Student: How can a binder cover greasy helical side chains that are interspersed with charged and polar ones? The target is the flagellar protein FliT from Clostridium.

Target sequence: MDLDECLETYKAITLELIEKTKHGEDLEELLAQRSKVINEIGNIDFSKEELKNKISDLLILELDSELQSLVKAEKIKTKKQIDALRKNREARKNYGKIQEKPNFFSARS

Starting 65-residue minibinder: SLSSKEETLGKQIIIHFFLEAIVSGNGSAEEIIEKAREKAKENVDSEMEEEVIELIKKFAKKIEN

Here is the predicted structure of the unmutated complex.
């Protein structure tokens, strides 16, 4: 594949990733495909200017920024849900054995 | 599903940084690699860090000058 074909494929996969992220679908296969495309670009001869111009023309950075925002929002939402479930579990199971370690175990987060 | 989304975020952030560095034209190949390593420490595990850095080194060599 030449550079144009590789970057257009990268864009198409990124568009699919955006749609799947919006619907909470599994991303693993598309991520693997995108990684393969990046590896293929590494095997092609091109100039820095050629790569720069094509990335700009295809709006790849804008699409990638959108994807990152969507994935980050899903990560934060999921973390809040897990934390809430842990607090509920702790409150409900006070008479169950739940804490083998004191609350001093902090992730330093 | 949480783990898959964390990997997506980490990998995408590093790929985005690499593409942005190429488009901006700022810095040498060494500077791009160093900044990518900093991004990788923030977003991926150490094993994934080495994999992503090897990929970035390959590209930096290709577009050097």
């Amino acid at each position: 594949m030449d550079l144009d074909e590789c970057l257009e494929t990268y864009k198409a996969i990124t568009l699919e990733l955006i749609e799947k992220t919006k619907h909470g679908e599994d991303l693993e296969e598309l991520l693997a495909q995108r990684s393969k495309v990046i590896n293929e670009i590494g095997n092609i001869d091109f100039s820095k200017e050629e790569l720069k111009n094509k990335i700009s023309d295809l709006l790849i950075l804008e699409l990638d920024s959108e994807l990152q925002s969507l994935v980050k929002a899903e990560k934060i939402k999921t973390k809040k849900q897990i934390d809430a479930l842990r607090k509920n579990r702790e409150a409900r199971k006070n008479y169950g054995k739940i804490q083998e370690k004191p609350n001093f175990f902090s992730a330093r987060s | 599903s949480l783990s898959s989304k964390e990997e997506t975020l980490g990998k995408q952030i590093i790929i985005h940084f690499f593409l942005e560095a190429i488009v901006s034209g700022n810095g040498s190949a060494e500077e791009i690699i160093e900044k990518a390593r900093e991004k990788a420490k923030e977003n991926v595990d150490s094993e994934m860090e080495e994999e992503v850095i090897e990929l970035i080194k390959k590209f930096a060599k290709k577009i050097e000058n």

Tutor: It needs to bury nonpolar surface without stranding polar groups, and this binder engages the site with its first and third helices. All structures and binding effects here are computed, not measured.

Student: Binder K58 touches target G42 and hydrogen-bonds to N43, while binder F59 rests on target I38, I41 and G42. Are K58R and F59L together bad news for predicted binding?

Tutor: Neither good nor bad, so the start remains the running best. R58 bonds to target N39 instead, and L59 keeps I41 and G42 but loses I38. Similar chemistry seems to serve about as well.

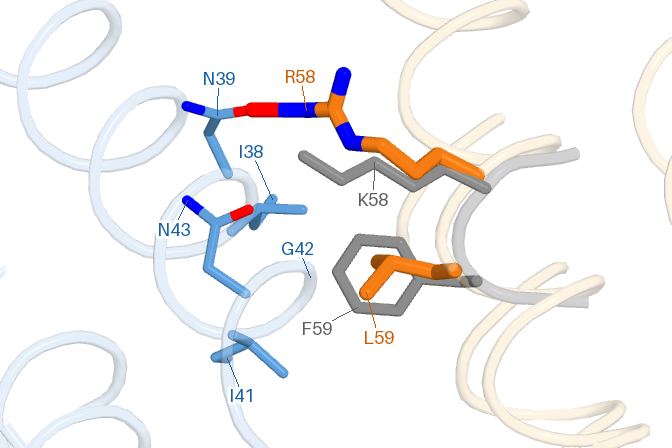
Binder mutations K58R and F59L by target I38, N39, G42 and N43, with old side chains gray, new ones orange and target residues blue. Each close-up shows one of several predicted models, with close polar atoms joined by dashes; the discussion ignores those that don't recur across predictions.

Student: Binder E6 lies against target K75, and binder L19 against target Y10. What affinity change is expected from E6R with L19N?

Tutor: A decrease, and the pair is dropped. No reliable pose emerges. Arginine might repel the target's lysine, or asparagine might lack polar partners in a greasy spot.

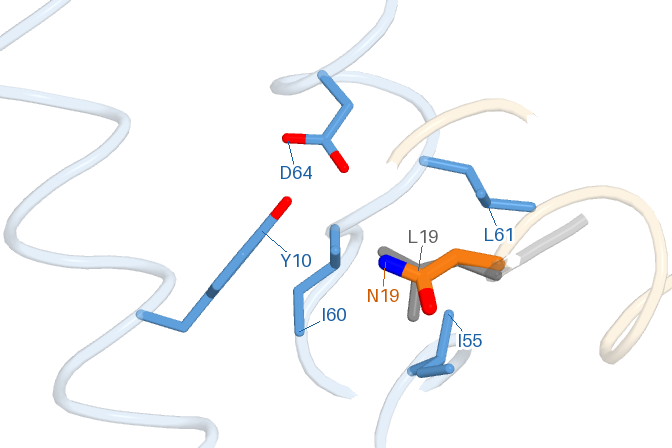
Binder L19N among target Y10, I55, I60 and L61.

Student: Binder I15 contacts target Y10. Does I15F improve predicted binding?

Tutor: Yes, and it becomes the running best. F15 reaches both Y10 and I38 on the target, probably because a ring covers more nonpolar surface. The pose shifts too: binder Q12 gains a hydrogen bond to the backbone of target L31, and binder L19 leaves Y10.

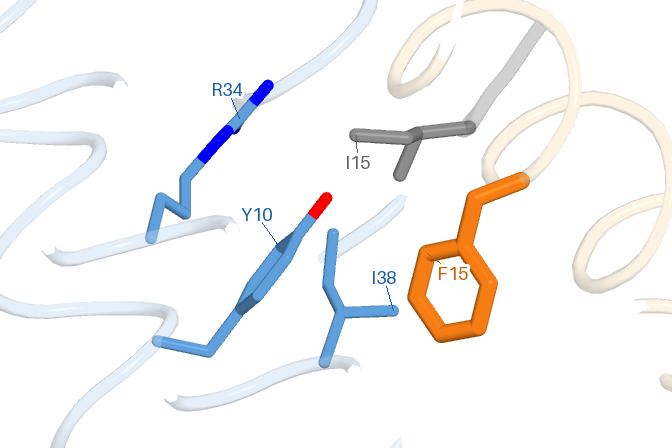
Binder I15F with target Y10, R34 and I38.

Student: Binder I22 touches target K48 and K52, and binder V23 touches target I55 and L61. Would I22V plus V23Y loosen the modelled grip?

Tutor: No, it stays about the same, and neither is kept. V22 meets target L51, K52 and I55, while Y23 meets S56 and L61. Contacts seem to be traded with little net gain.

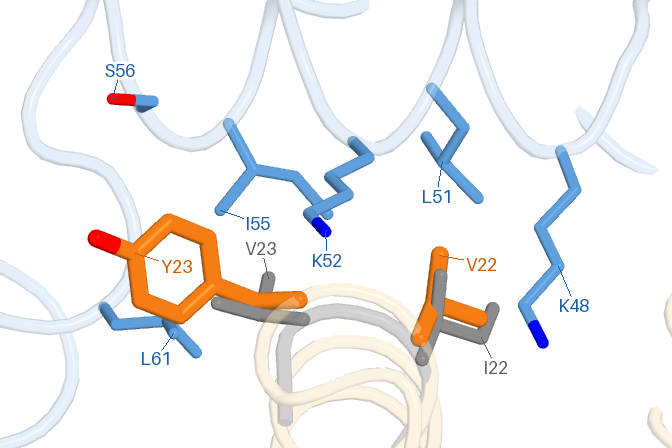
Binder I22V and V23Y near target L51, K52, I55 and L61.

Student: Binder K5 now lies on target L27 and L31, and binder L19 on target I55. True or false: K5V with L19R is predicted to bind less tightly than the running best.

Tutor: True, by a wide margin, so both are discarded. No dependable pose is found. Burying a charge beside target I55 is a plausible cause, though K5V could contribute.

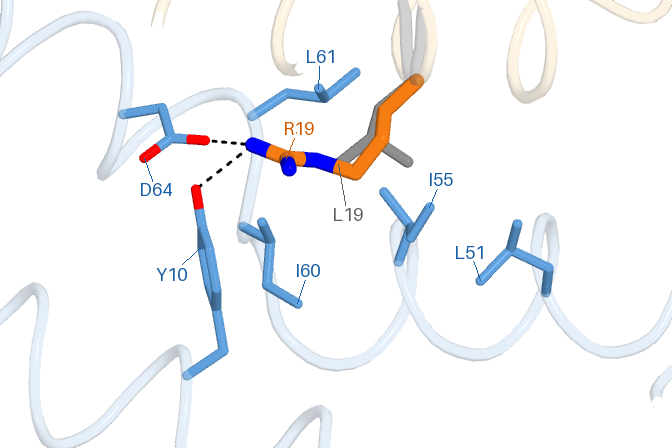
Binder L19R amid target L51, I55, I60 and L61.

Student: Is L19A alone, shortening that leucine on target I55, bad news in the model?

Tutor: It makes little difference and is not adopted. A19 still touches I55. Bulk appears dispensable here, so if position 19 caused the earlier losses, polarity is the likelier problem.

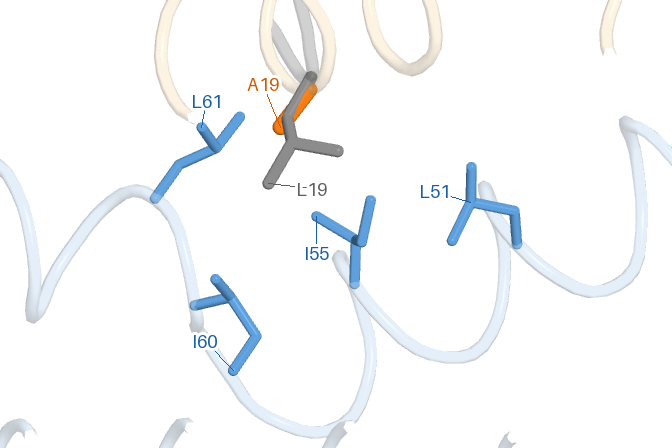
Binder L19A beside target L51, I55 and L61.

Student: Binder I13 leans on target Q68. What is the expected affinity change for I13A?

Tutor: None to speak of, and isoleucine stays. A13 only grazes Q68, suggesting that this contact with a polar side chain is worth little.

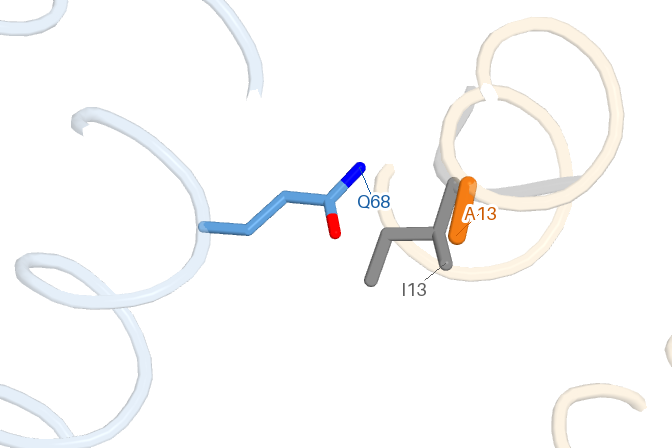
Binder I13A next to target Q68.

Student: Binder I22 and I63 both touch target K48, and I22 also touches K52. Does I22V with I63V improve computed binding?

Tutor: Yes, and both enter the running best. V22 sits on target L51 and K52, while V63 keeps K48. Smaller branched side chains may fit more comfortably, but neither mutation appears alone, and I22V brought no gain alongside V23Y.

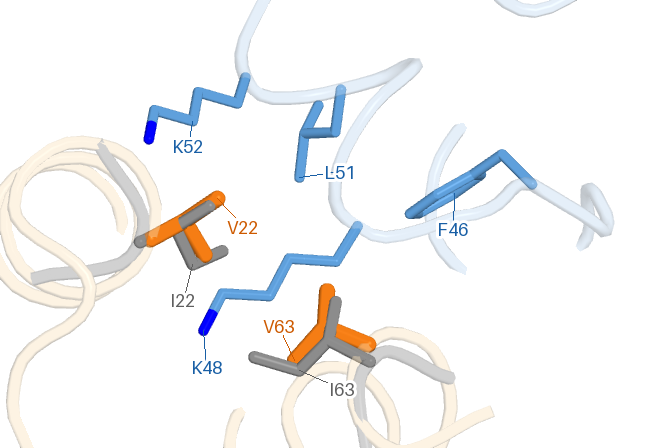
Binder I22V and I63V with target K48, L51 and K52.

Student: In this design, binder K5 forms a salt bridge with target D26 and touches E28. Would K5A lose grip in the prediction?

Tutor: No, its grip tightens, and it is carried forward. A5 just brushes target L31, so contacts don't explain the gain. Exposed salt bridges often contribute little, and alanine may help by stabilizing the binder's helix.

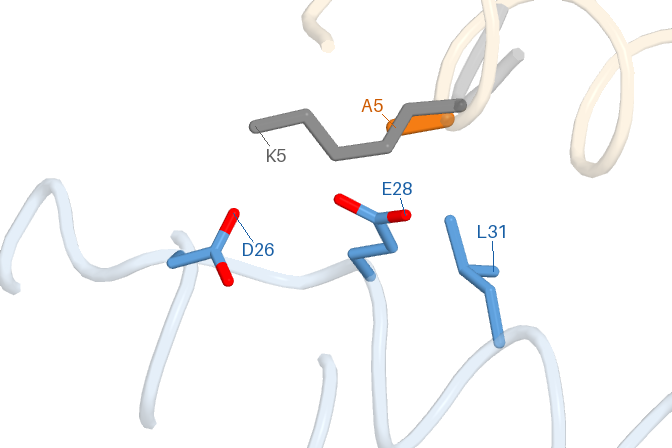
Binder K5A near target D26, E28 and L31.

Student: Binder S4 scarcely reaches target E28, and binder I14 has no lasting target contact. True or false: S4R with I14V is expected to bind less tightly.

Tutor: False; it is predicted to bind more tightly and becomes the running best. R4 forms a salt bridge with target E28, while V14 remains off the interface. Binder L55 and F59 also pick up target I38 and F46, respectively. Charge pairing is an appealing explanation, but I14V may share the credit.

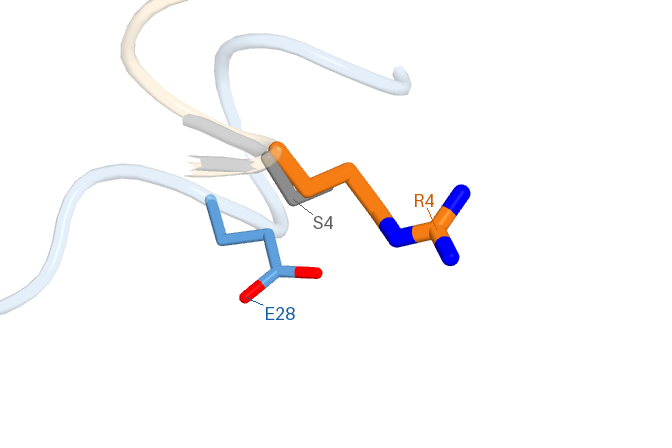
Binder S4R beside target E28.

Student: Binder T8 contacts target L31, and binder E20 contacts target L61. Are T8L and E20Q bad news for modelled binding?

Tutor: Neither good nor bad, and the pair is set aside. L8 covers target L31 and A32, and Q20 stays on L61. Either both matter little or their effects cancel.

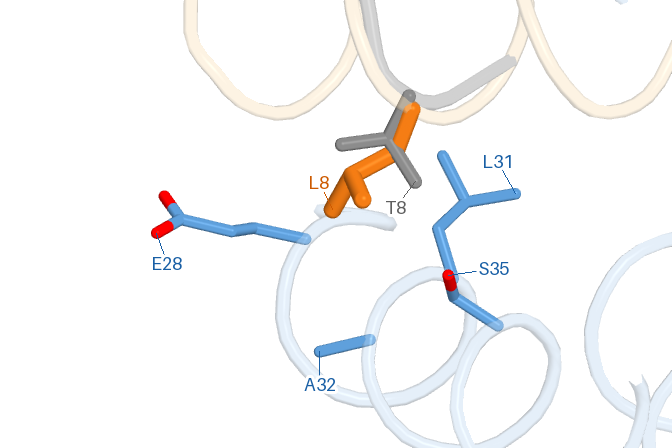
Binder T8L by target L31, A32 and S35.

Student: Binder Q12 hydrogen-bonds to target R34, S35 and the L31 backbone, and presses against R34 and I38. Binder I13 touches target Q68. What affinity change is expected from Q12L with I13V?

Tutor: A large decrease, so Q12 and I13 stay. L12 lies against target L67 and V71 instead, while V13 keeps Q68. Since even alanine was tolerated at 13, the likely cost is losing glutamine's hydrogen bonds, which leucine's side chain cannot make.

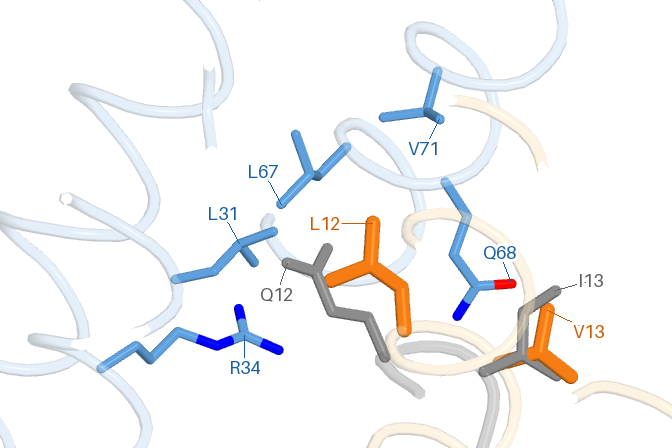
Binder Q12L and I13V with target L31, R34, L67, Q68 and V71, the old binder overlaid on the new pose.

Student: Binder L9 touches target L31 and V71. Binder K62 lies on target G42 and F46 and hydrogen-bonds to the G42 and I44 backbones. Does L9W with K62S improve predicted binding?

Tutor: No, it makes it much worse, and neither is kept. W9 adds target L67 and Q68, while S62 retains I44 and F46 but loses G42. Binder E6 also loses a salt bridge with target K75. Tryptophan may wedge the helices apart, or serine may be too short to replace lysine.

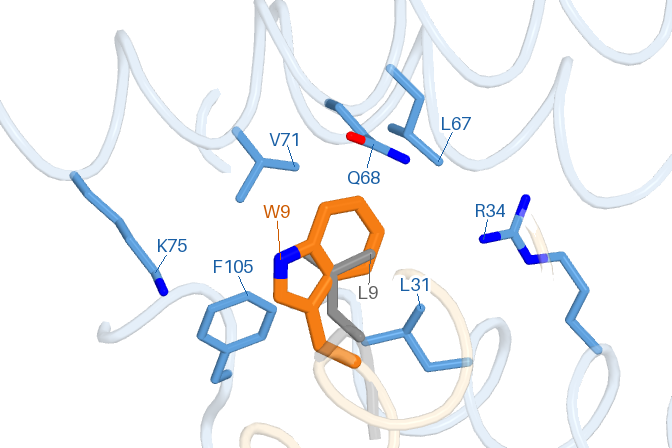
Binder L9W among target L31, L67, Q68 and V71.

Student: Binder T8 still sits on target L31, and binder G27, in a loop, makes no consistent target contact. Would T8L with G27L loosen the predicted grip?

Tutor: No, it tightens, and both join the running best. L8 again covers target L31 and A32, binder L27 stays clear of the target, and the backbone of binder V23 gains a hydrogen bond to target K52. Added nonpolar cover may help, but T8L gave no gain with E20Q, so an indirect effect of the loop change is also possible.

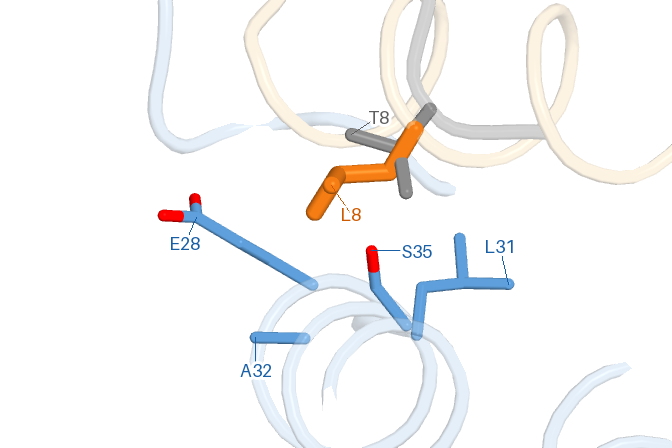
Binder T8L with target E28, L31 and A32.

Student: Binder L9 rests on target L31 and V71. True or false: L9M binds less tightly in the model.

Tutor: False; binding is roughly equal, and leucine stays. M9 keeps target L31 and swaps V71 for L67 and Q68. A flexible nonpolar chain of similar size apparently fits just as well.

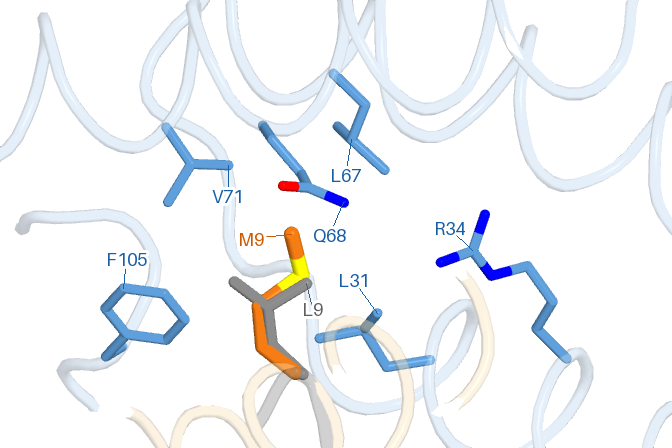
Binder L9M near target L31, L67, Q68 and V71.

Student: Binder L2, in the opening loop, has no stable contact with the target now. Is L2W bad news for computed binding?

Tutor: Neither good nor bad, so it is left out. W2 touches target R108, near the chain's end, where mobility may make a contact worth little.

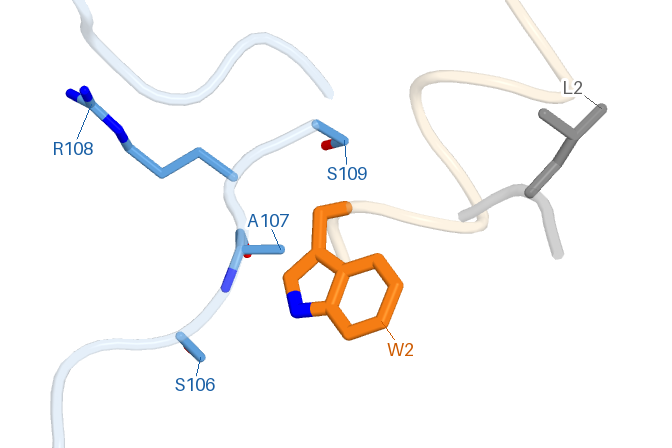
Binder L2W by target S106 through S109, the old binder overlaid on the new pose.

Student: Binder L8 covers target L31 and A32. Binder H16 touches target L61 and D64, hydrogen-bonding to D64. What affinity change is expected from L8F with H16S?

Tutor: Hardly any, and the running best stands. F8 adds target S35, while S16 loses L61 but hydrogen-bonds to D64 and Q68. Keeping nonpolar cover at 8 and a hydrogen-bond donor at 16 may be enough.

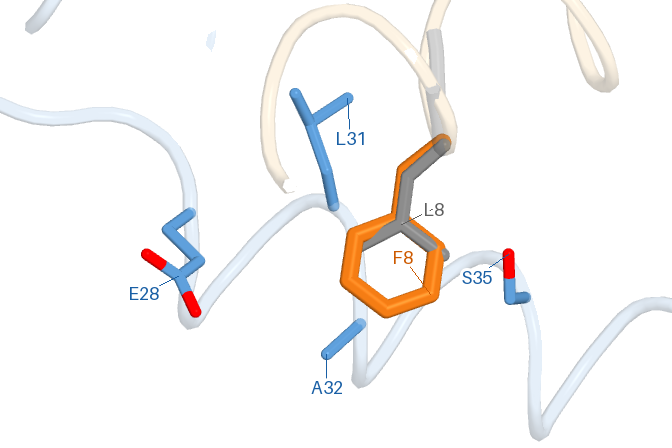
Binder L8F beside target L31, A32 and S35.

Student: Which design comes out best overall?

Tutor: The one carrying S4R, K5A, T8L, I14V, I15F, I22V, G27L and I63V. It is predicted to bind far better than the start, with a confidently modelled interface.

Final sequence: SLSRAEELLGKQIVFHFFLEAVVSGNLSAEEIIEKAREKAKENVDSEMEEEVIELIKKFAKKVEN

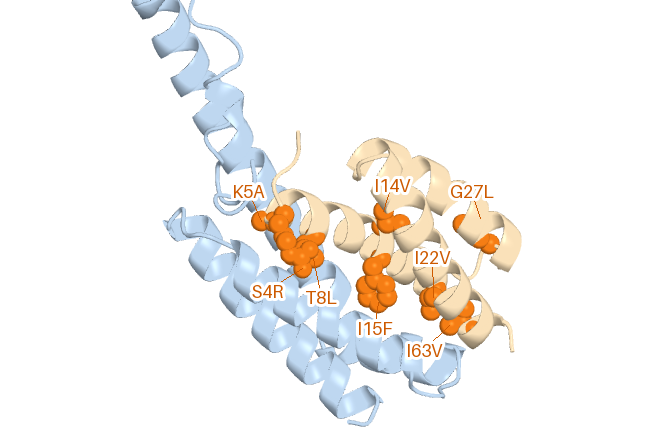
The final complex, with the target pale blue, the binder pale orange and side chains that differ from the start as orange spheres.

Student: So what does this target want from a binder?

Tutor: The predictions favor a mostly nonpolar first helix with well-placed polar anchors. Binder F15 spans target Y10 and I38, leucines at 8 and 9 cover target L31, and nonpolar residues at 19, 22 and 23 meet target L51, I55 and L61. Binder Q12 supplies hydrogen bonds to target R34 and the L31 backbone, and a donor at 16 pairs with target D64. Near target E28, alanine is favored at binder position 5, and possibly arginine at 4.

On the third helix, the favored design lays F59 over target I38, I41 and F46, and V63 against target K48. Binder K58 and K62 bond to the target backbone around G42, with K62 also pairing with target D45.

The predictions argue against a greasy replacement for binder Q12 and a polar or charged residue at 19, and less clearly against E6R, tryptophan at 9 and serine at 62. Each warning comes from paired mutations, so the blame is inferred.